# Designing a minibinder for a RinA family activator

How can a small protein grip a surface where long, charged side chains lie among aromatic rings? Covering a ring sheds water favorably, but covering a charge is costly unless a polar partner replaces that water. The target here, a RinA family phage transcriptional activator from Bacillales (possibly a single domain), poses this problem to an 81-residue binder.

Target sequence: MQAVKLRKSTFKHVEAEICAYPEYQKEIKSIREEIINGQGEVDENFGAGKNSPREPGRPTEKIATRLVTNRRLRHLEEVTEAIEDVYNRLDDTQKKMVKLRYWNRESLGWEAIAYHCNIGRASAFRYREAIVQSIGERIGWK

Starting binder: SMSEEELIEELAEAARSIKNKEQFDAFVNRAWDILEEVDDSEFIQEIAARVLAEMEGSDFLMQVEFMFEDIIERKADAASQ

Predicted complex (target, then binder):
Amino acid sequence: MQAVKLRKSTFKHVEAEICAYPEYQKEIKSIREEIINGQGEVDENFGAGKNSPREPGRPTEKIATRLVTNRRLRHLEEVTEAIEDVYNRLDDTQKKMVKLRYWNRESLGWEAIAYHCNIGRASAFRYREAIVQSIGERIGWK
Amino acid sequence: SMSEEELIEELAEAARSIKNKEQFDAFVNRAWDILEEVDDSEFIQEIAARVLAEMEGSDFLMQVEFMFEDIIERKADAASQ
């Protein structure tokens, strides 16, 4: 059983992150391409804990280090991975609910979502809470 | 037909009694049928405030709050057509 439910403000914040998931995936791709190609800004944390001399001849290792230490990239990956982990375990009906609510240009109200998914209104509200709670827990928010 | 106060009290008592999924489902269906017939969104907000006040500490508080938010939004959308 769930020990602690999300506060409403945290719940709404998790929902905002779900809504942003498609944009986050595009940003992840863009940041990775910039680091791999050497064209974008690198997080200031790259090399923050290193005082060693420059090591020549290791461009692939430097790229891997930049990818791992980029704070924005790491954050986006953590959030999107949490969303994906929960989403991928949902059944087809629940996946449709998430798409209609969060990843559709015209976000549907939950009663309309229930209709399109052939479920009861109450089930839609219960599923909303369960999905968002699971994502918030995987991210580590309260 | 019930008075406004009797309707509020019926929904508040039903909400106070929600202890499981089946009772929540019954509440949502009953409340939605009633609220569908209410045209005044300010009255719906009054009903919501009165009902939610009776649910302090309930495991179903946030779900009922979301139900009210959804029907209020739906009626606002219909009014803007």

All structures and binding effects here come from computation rather than experiment. Each trial mutates the best binder so far, called the parent sequence, and is compared with it.

## The contact face of binder helices 2 and 4

Problem 1. What does F24L do in helix 2?

Solution. Predicted binding is improved, and this becomes the parent sequence. Phe24 rests against target Ala122 and Arg126, whereas leucine keeps only Ala122. Elsewhere, binder Phe66 gains contact with target Glu129, and binder Glu69 pairs with target Arg128. The smaller side chain may let helix 4 settle more closely.

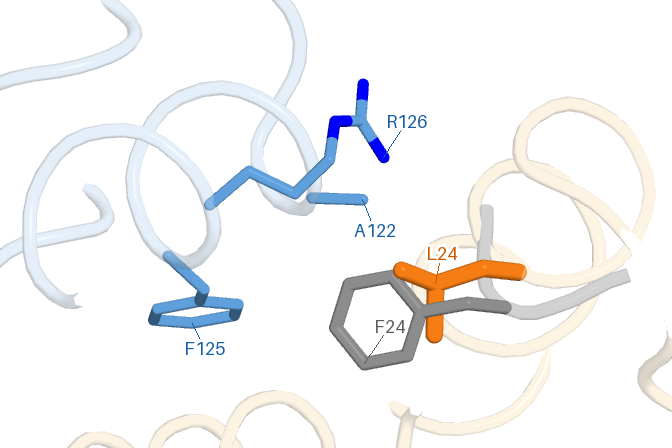
F24L beside target Ala122, Phe125 and Arg126, with the old side chain gray, the new one orange and target residues blue. Throughout, dashed lines are the polar contacts of just the one model drawn; some don't hold up in repeat predictions, and the text doesn't count them.

Problem 2. How do F66E and E73L together affect helix 4?

Solution. The modelled interface deteriorates sharply, and both are discarded. Phe66 lies among target Phe11, Phe125, Arg128 and Glu129, while Glu73 only grazes target Arg101. The variant has no reliable docked position. Putting a charge in the ring's largely nonpolar niche is the likelier cause, though neither mutation is isolated.

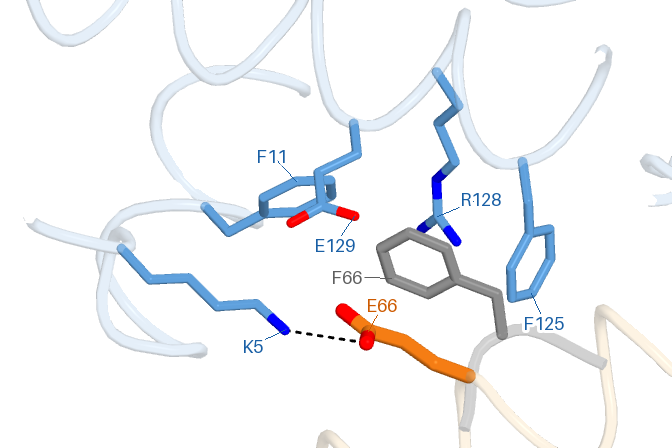
F66E with target Phe11, Phe125, Arg128 and Glu129.

Problem 3. What follows from L24I in helix 2 with M62R in helix 4?

Solution. The modelled interaction gets stronger, and both enter the parent sequence. Ile24 only brushes target Ala122 and Arg126. Arg62 gives up methionine's packing on target Phe11, stays against Glu129 and hydrogen-bonds to the backbone of target Leu6. Binder Gln63 switches its hydrogen bond from target Glu129 to Arg126, and binder Asp59 loses its backbone bond to target Lys5. Arginine plausibly suits this polar edge, but the credit cannot be divided.

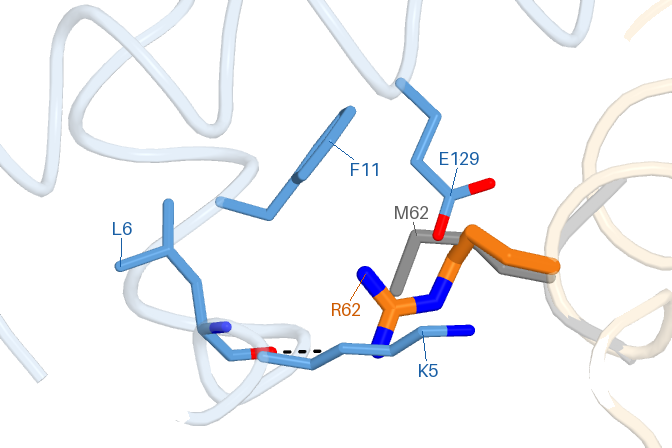
M62R near target Lys5, Leu6, Phe11 and Glu129.

Problem 4. How does E73Y fare in helix 4?

Solution. Predicted binding is reduced, so the parent sequence stands. Glu73 now forms a salt bridge with target Arg101, while tyrosine finds no lasting partner. Binder Asp25 gains packing on target Ala122 and Asp59 regains its bond to target Lys5, but these apparently cannot offset the lost charge pair.

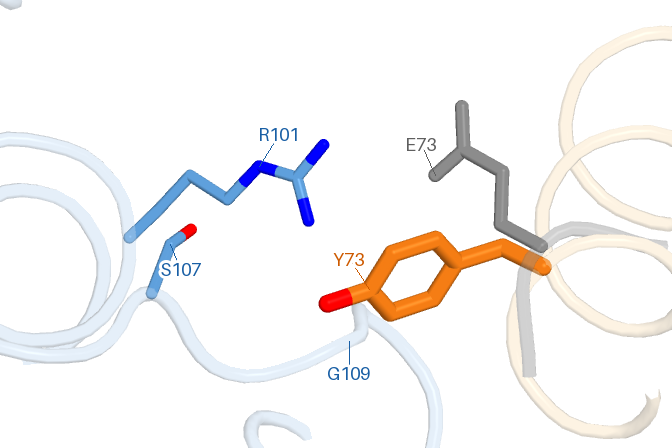
E73Y near target Arg101, Ser107 and Gly109.

Problem 5. What is the effect of W32Y in helix 2?

Solution. The modelled interface improves, and Tyr32 joins the parent sequence. Like tryptophan, tyrosine lies against target Glu111 and Arg121, but it also reaches target Phe125, which binder Val28 stops touching. The narrower ring seems to fit better, even though binder Asp70 ends up near the like charge of target Glu111.

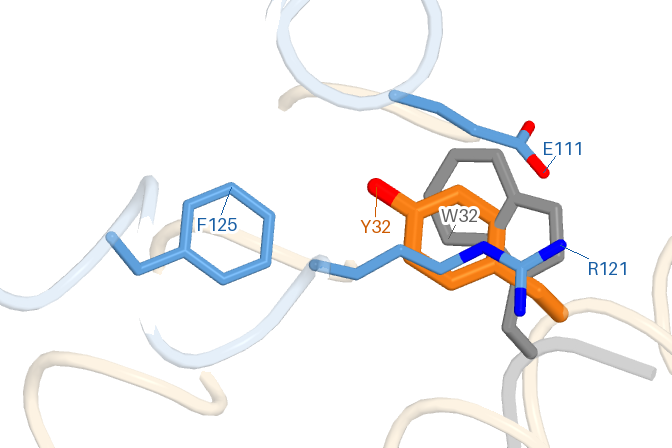
W32Y against target Glu111, Arg121 and Phe125.

## Binder loops and polar helix positions

Problem 6. What does N20T do in the loop before helix 2?

Solution. Predicted binding is essentially unchanged, and Asn20 stays. Neither small polar side chain makes sustained contact with the target.

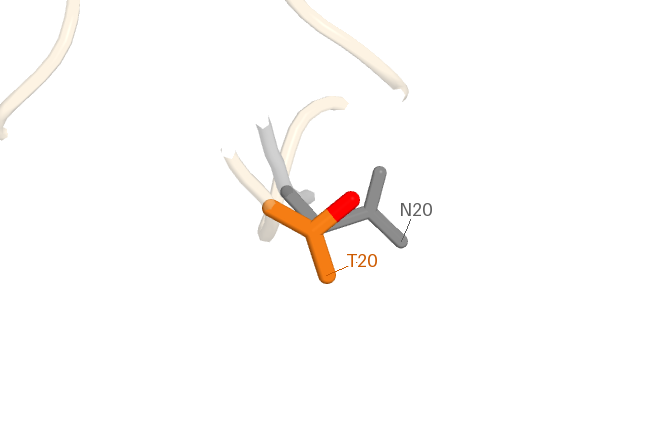
N20T, with no target residue near enough to draw.

Problem 7. What happens when N29D adds a charge to helix 2?

Solution. The predicted effect is neutral, so Asn29 remains. Its hydrogen bond to target Arg121 becomes a salt bridge. The extra attraction may be cancelled by the cost of stripping water from a carboxylate.

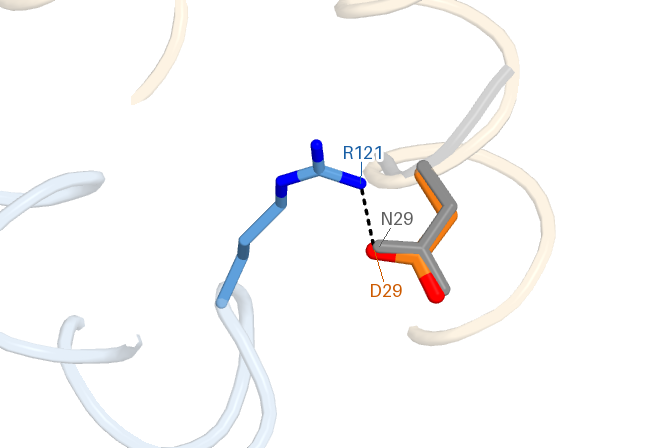
N29D beside target Arg121.

Problem 8. How does R74Y affect helix 4?

Solution. The modelled interaction holds about steady, and the mutation is set aside. Arg74 pairs with target Glu111, whereas tyrosine has no consistent contact. This salt bridge apparently contributes little.

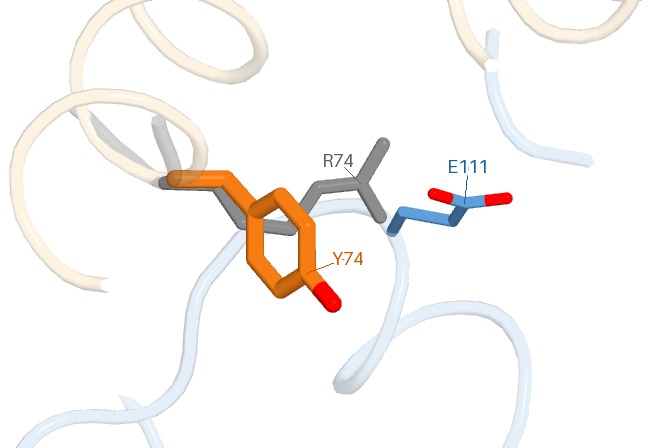
R74Y beside target Glu111.

Problem 9. What comes of S58N in the loop before helix 4?

Solution. Predicted binding stays level, and Ser58 is retained. Neither serine nor asparagine engages the target persistently.

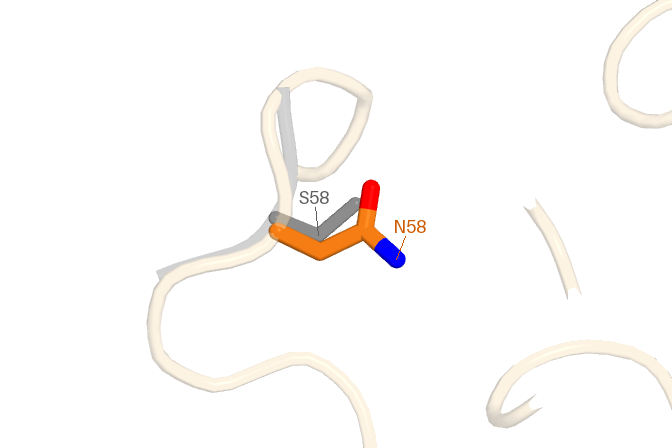
S58N, with no target residue within drawing range.

Problem 10. What about D59E in the same loop?

Solution. The variant is expected to bind about as well, and is not adopted. Glutamate offers the same charge with more reach, yet like aspartate it only skims target Lys5.

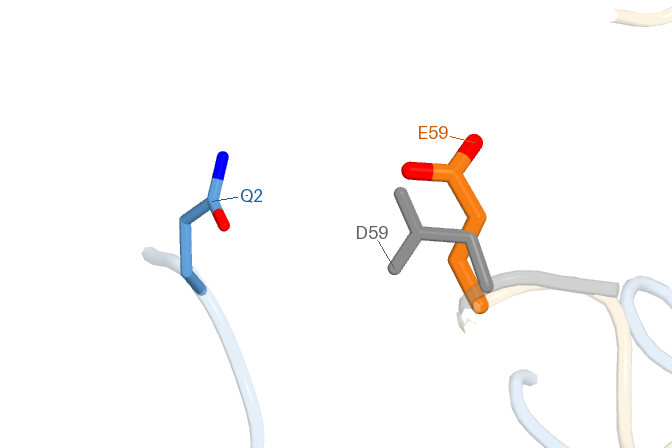
D59E near target Gln2.

Problem 11. How does helix 4 respond to R74P?

Solution. The predicted effect is negligible, and Arg74 stays. Proline drops the salt bridge to target Glu111 and adds no stable contact, again suggesting a dispensable pair. Proline can still destabilize a helix, so this says little about folding.

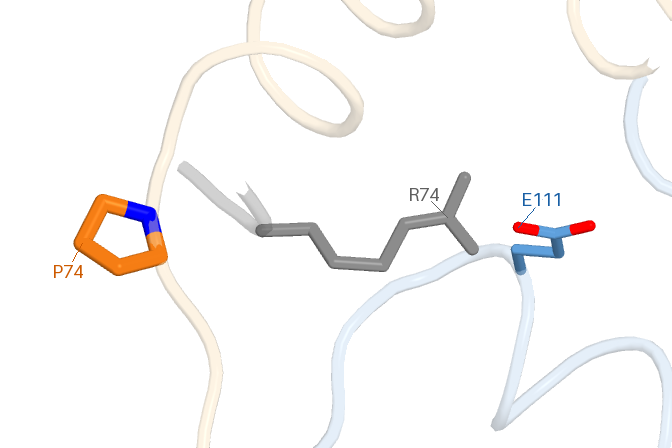
R74P near target Glu111.

## Along both binder helices and the loop before helix 4

Problem 12. What does Y32H do in helix 2?

Solution. The modelled interaction gets weaker, so Tyr32 stays. Histidine keeps the packing on target Glu111 and Arg121 and hydrogen-bonds to both, but loses Phe125. Binder Val28 regains that ring, while binder Glu36 comes near target Glu111, a like charge. Since tryptophan also misses Phe125, reaching it from position 32 may matter more than added hydrogen bonds.

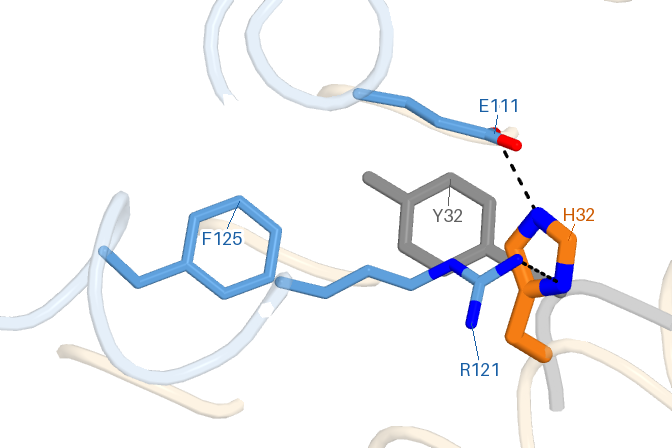
Y32H with target Glu111, Arg121 and Phe125.

Problem 13. How does D59N in the loop combine with E73Y in helix 4?

Solution. Predicted binding is greatly reduced, and neither is kept. In the parent sequence, Asp59 grazes target Lys5 and Glu73 pairs with target Arg101. Both charges vanish, and the variant cannot be placed with confidence. E73Y is unfavorable alone, but the contacts do not explain the larger drop.

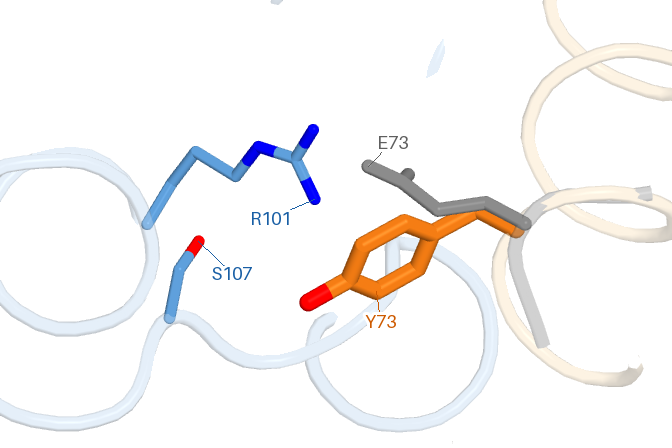
E73Y near target Arg101 and Ser107, with the variant overlaid on the parent's pose.

Problem 14. What is the result of N29R in helix 2?

Solution. This variant is expected to be a much weaker binder and is dropped. The hydrogen bond to target Arg121 gives way to a glancing contact, and binder Val28 loses its packing on that residue. Because asparagine and aspartate both suit this position, charge repulsion and bulk are plausible causes.

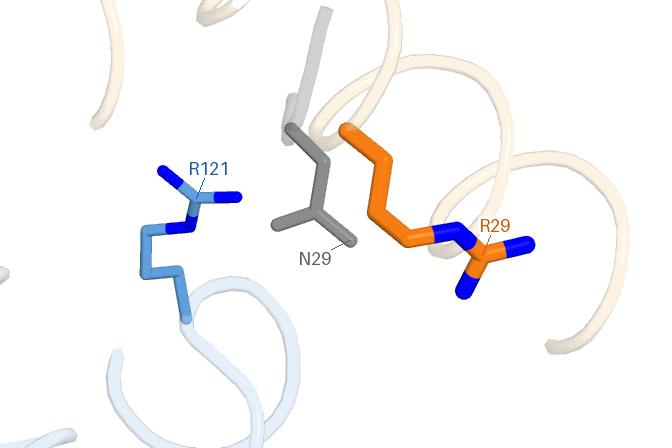
N29R beside target Arg121.

Problem 15. How does R62H change helix 4?

Solution. Predicted binding barely moves, and Arg62 is retained. Arginine bonds to the backbone of target Leu6 and both packs and forms a salt bridge with target Glu129. Histidine loses Leu6 but packs on and hydrogen-bonds to Glu129, which appears to suffice.

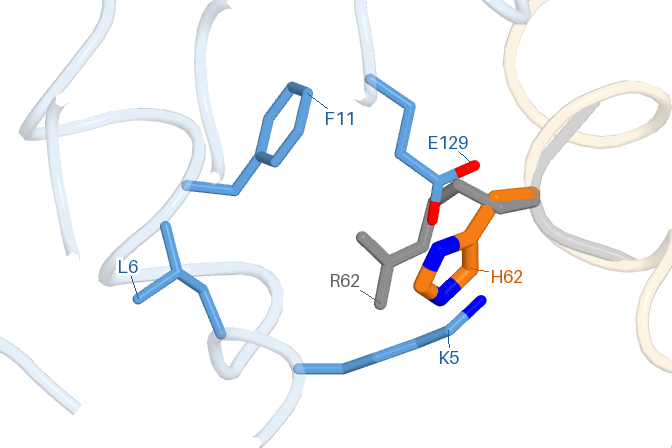
R62H near target Lys5, Leu6, Phe11 and Glu129.

Problem 16. What do D59H in the loop and R74Y in helix 4 do together?

Solution. The modelled interface performs about the same, and the parent sequence stands. His59, like aspartate, just brushes target Lys5. Tyr74 forfeits the salt bridge to target Glu111, and binder Asp70 no longer sits close to that like charge. Both positions look tolerant.

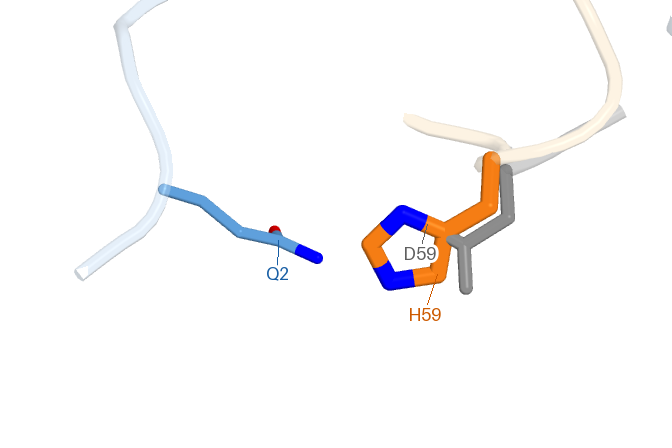
D59H near target Gln2.

Problem 17. What happens with V28Y in helix 2 and F66Q in helix 4?

Solution. The predicted effect is strongly negative, and both are discarded. Val28 fits against target Arg121 and Ala122, and Phe66 against target Phe11, Phe125, Arg128 and Glu129. No dependable binding arrangement emerges for the variant. Tyrosine may crowd the first spot, glutamine may leave the second poorly filled, or both.

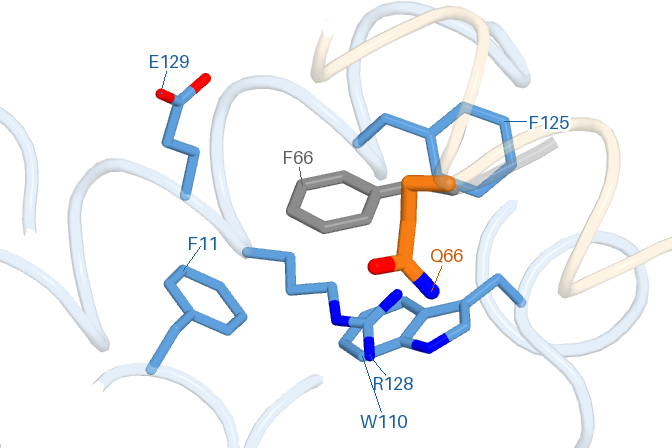
F66Q among target Phe11, Trp110, Phe125, Arg128 and Glu129, with the variant overlaid on the parent's pose.

Problem 18. How do N29E in helix 2 and E69Y in helix 4 fare?

Solution. The modelled interaction gets far weaker, and neither is carried forward. Glu29 replaces the hydrogen bond to target Arg121 with a salt bridge. Tyr69 loses glutamate's salt bridges to target Lys12 and Arg128 and merely grazes Lys8. Since N29D is neutral, suspicion falls on E69Y, although glutamate's extra length at position 29 is not tested alone.

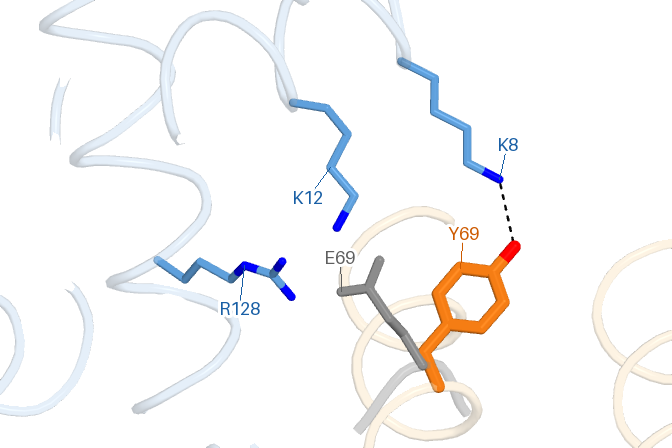
E69Y near target Lys8, Lys12 and Arg128.

## What this target wants

The best design comes from trial 5 and carries F24I, W32Y and M62R. It is expected to be a much stronger binder than the start, and its interface is modelled with confidence.

Final binder: SMSEEELIEELAEAARSIKNKEQIDAFVNRAYDILEEVDDSEFIQEIAARVLAEMEGSDFLRQVEFMFEDIIERKADAASQ

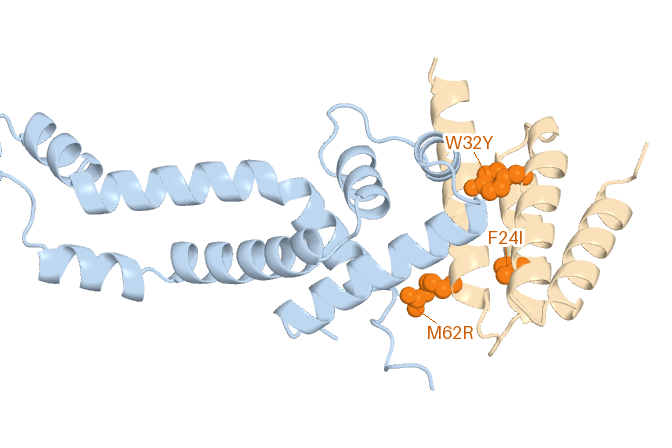
The final complex, with the target pale blue, the binder pale orange and side chains that differ from the start as orange spheres.

The predictions favor a nonpolar center around target Phe125, built from binder Tyr32, Phe66 and Met67, with compact Val28 beside target Ala122. Position 32 does better with tyrosine than with tryptophan or histidine, and position 24 with a smaller aliphatic residue than with phenylalanine.

Around that center, they favor binder acids facing target bases: Glu73 at Arg101 and, less cleanly isolated, Glu69 at Lys12 and Arg128. Binder position 29 takes asparagine or aspartate opposite target Arg121, and position 62 takes arginine or histidine opposite target Glu129. Binder Asp25 and Gln63 engage target Arg126, and binder Asp70 bonds to the target backbone at Trp110 and Glu111, though none is varied. Binder positions 20, 58, 59 and 74 offer little predicted gain.

The predictions argue against arginine at binder position 29 and tyrosine at 73. On the evidence of paired mutations only, they also discourage a polar residue at 66, a bulky one at 28 and loss of the acid at 69.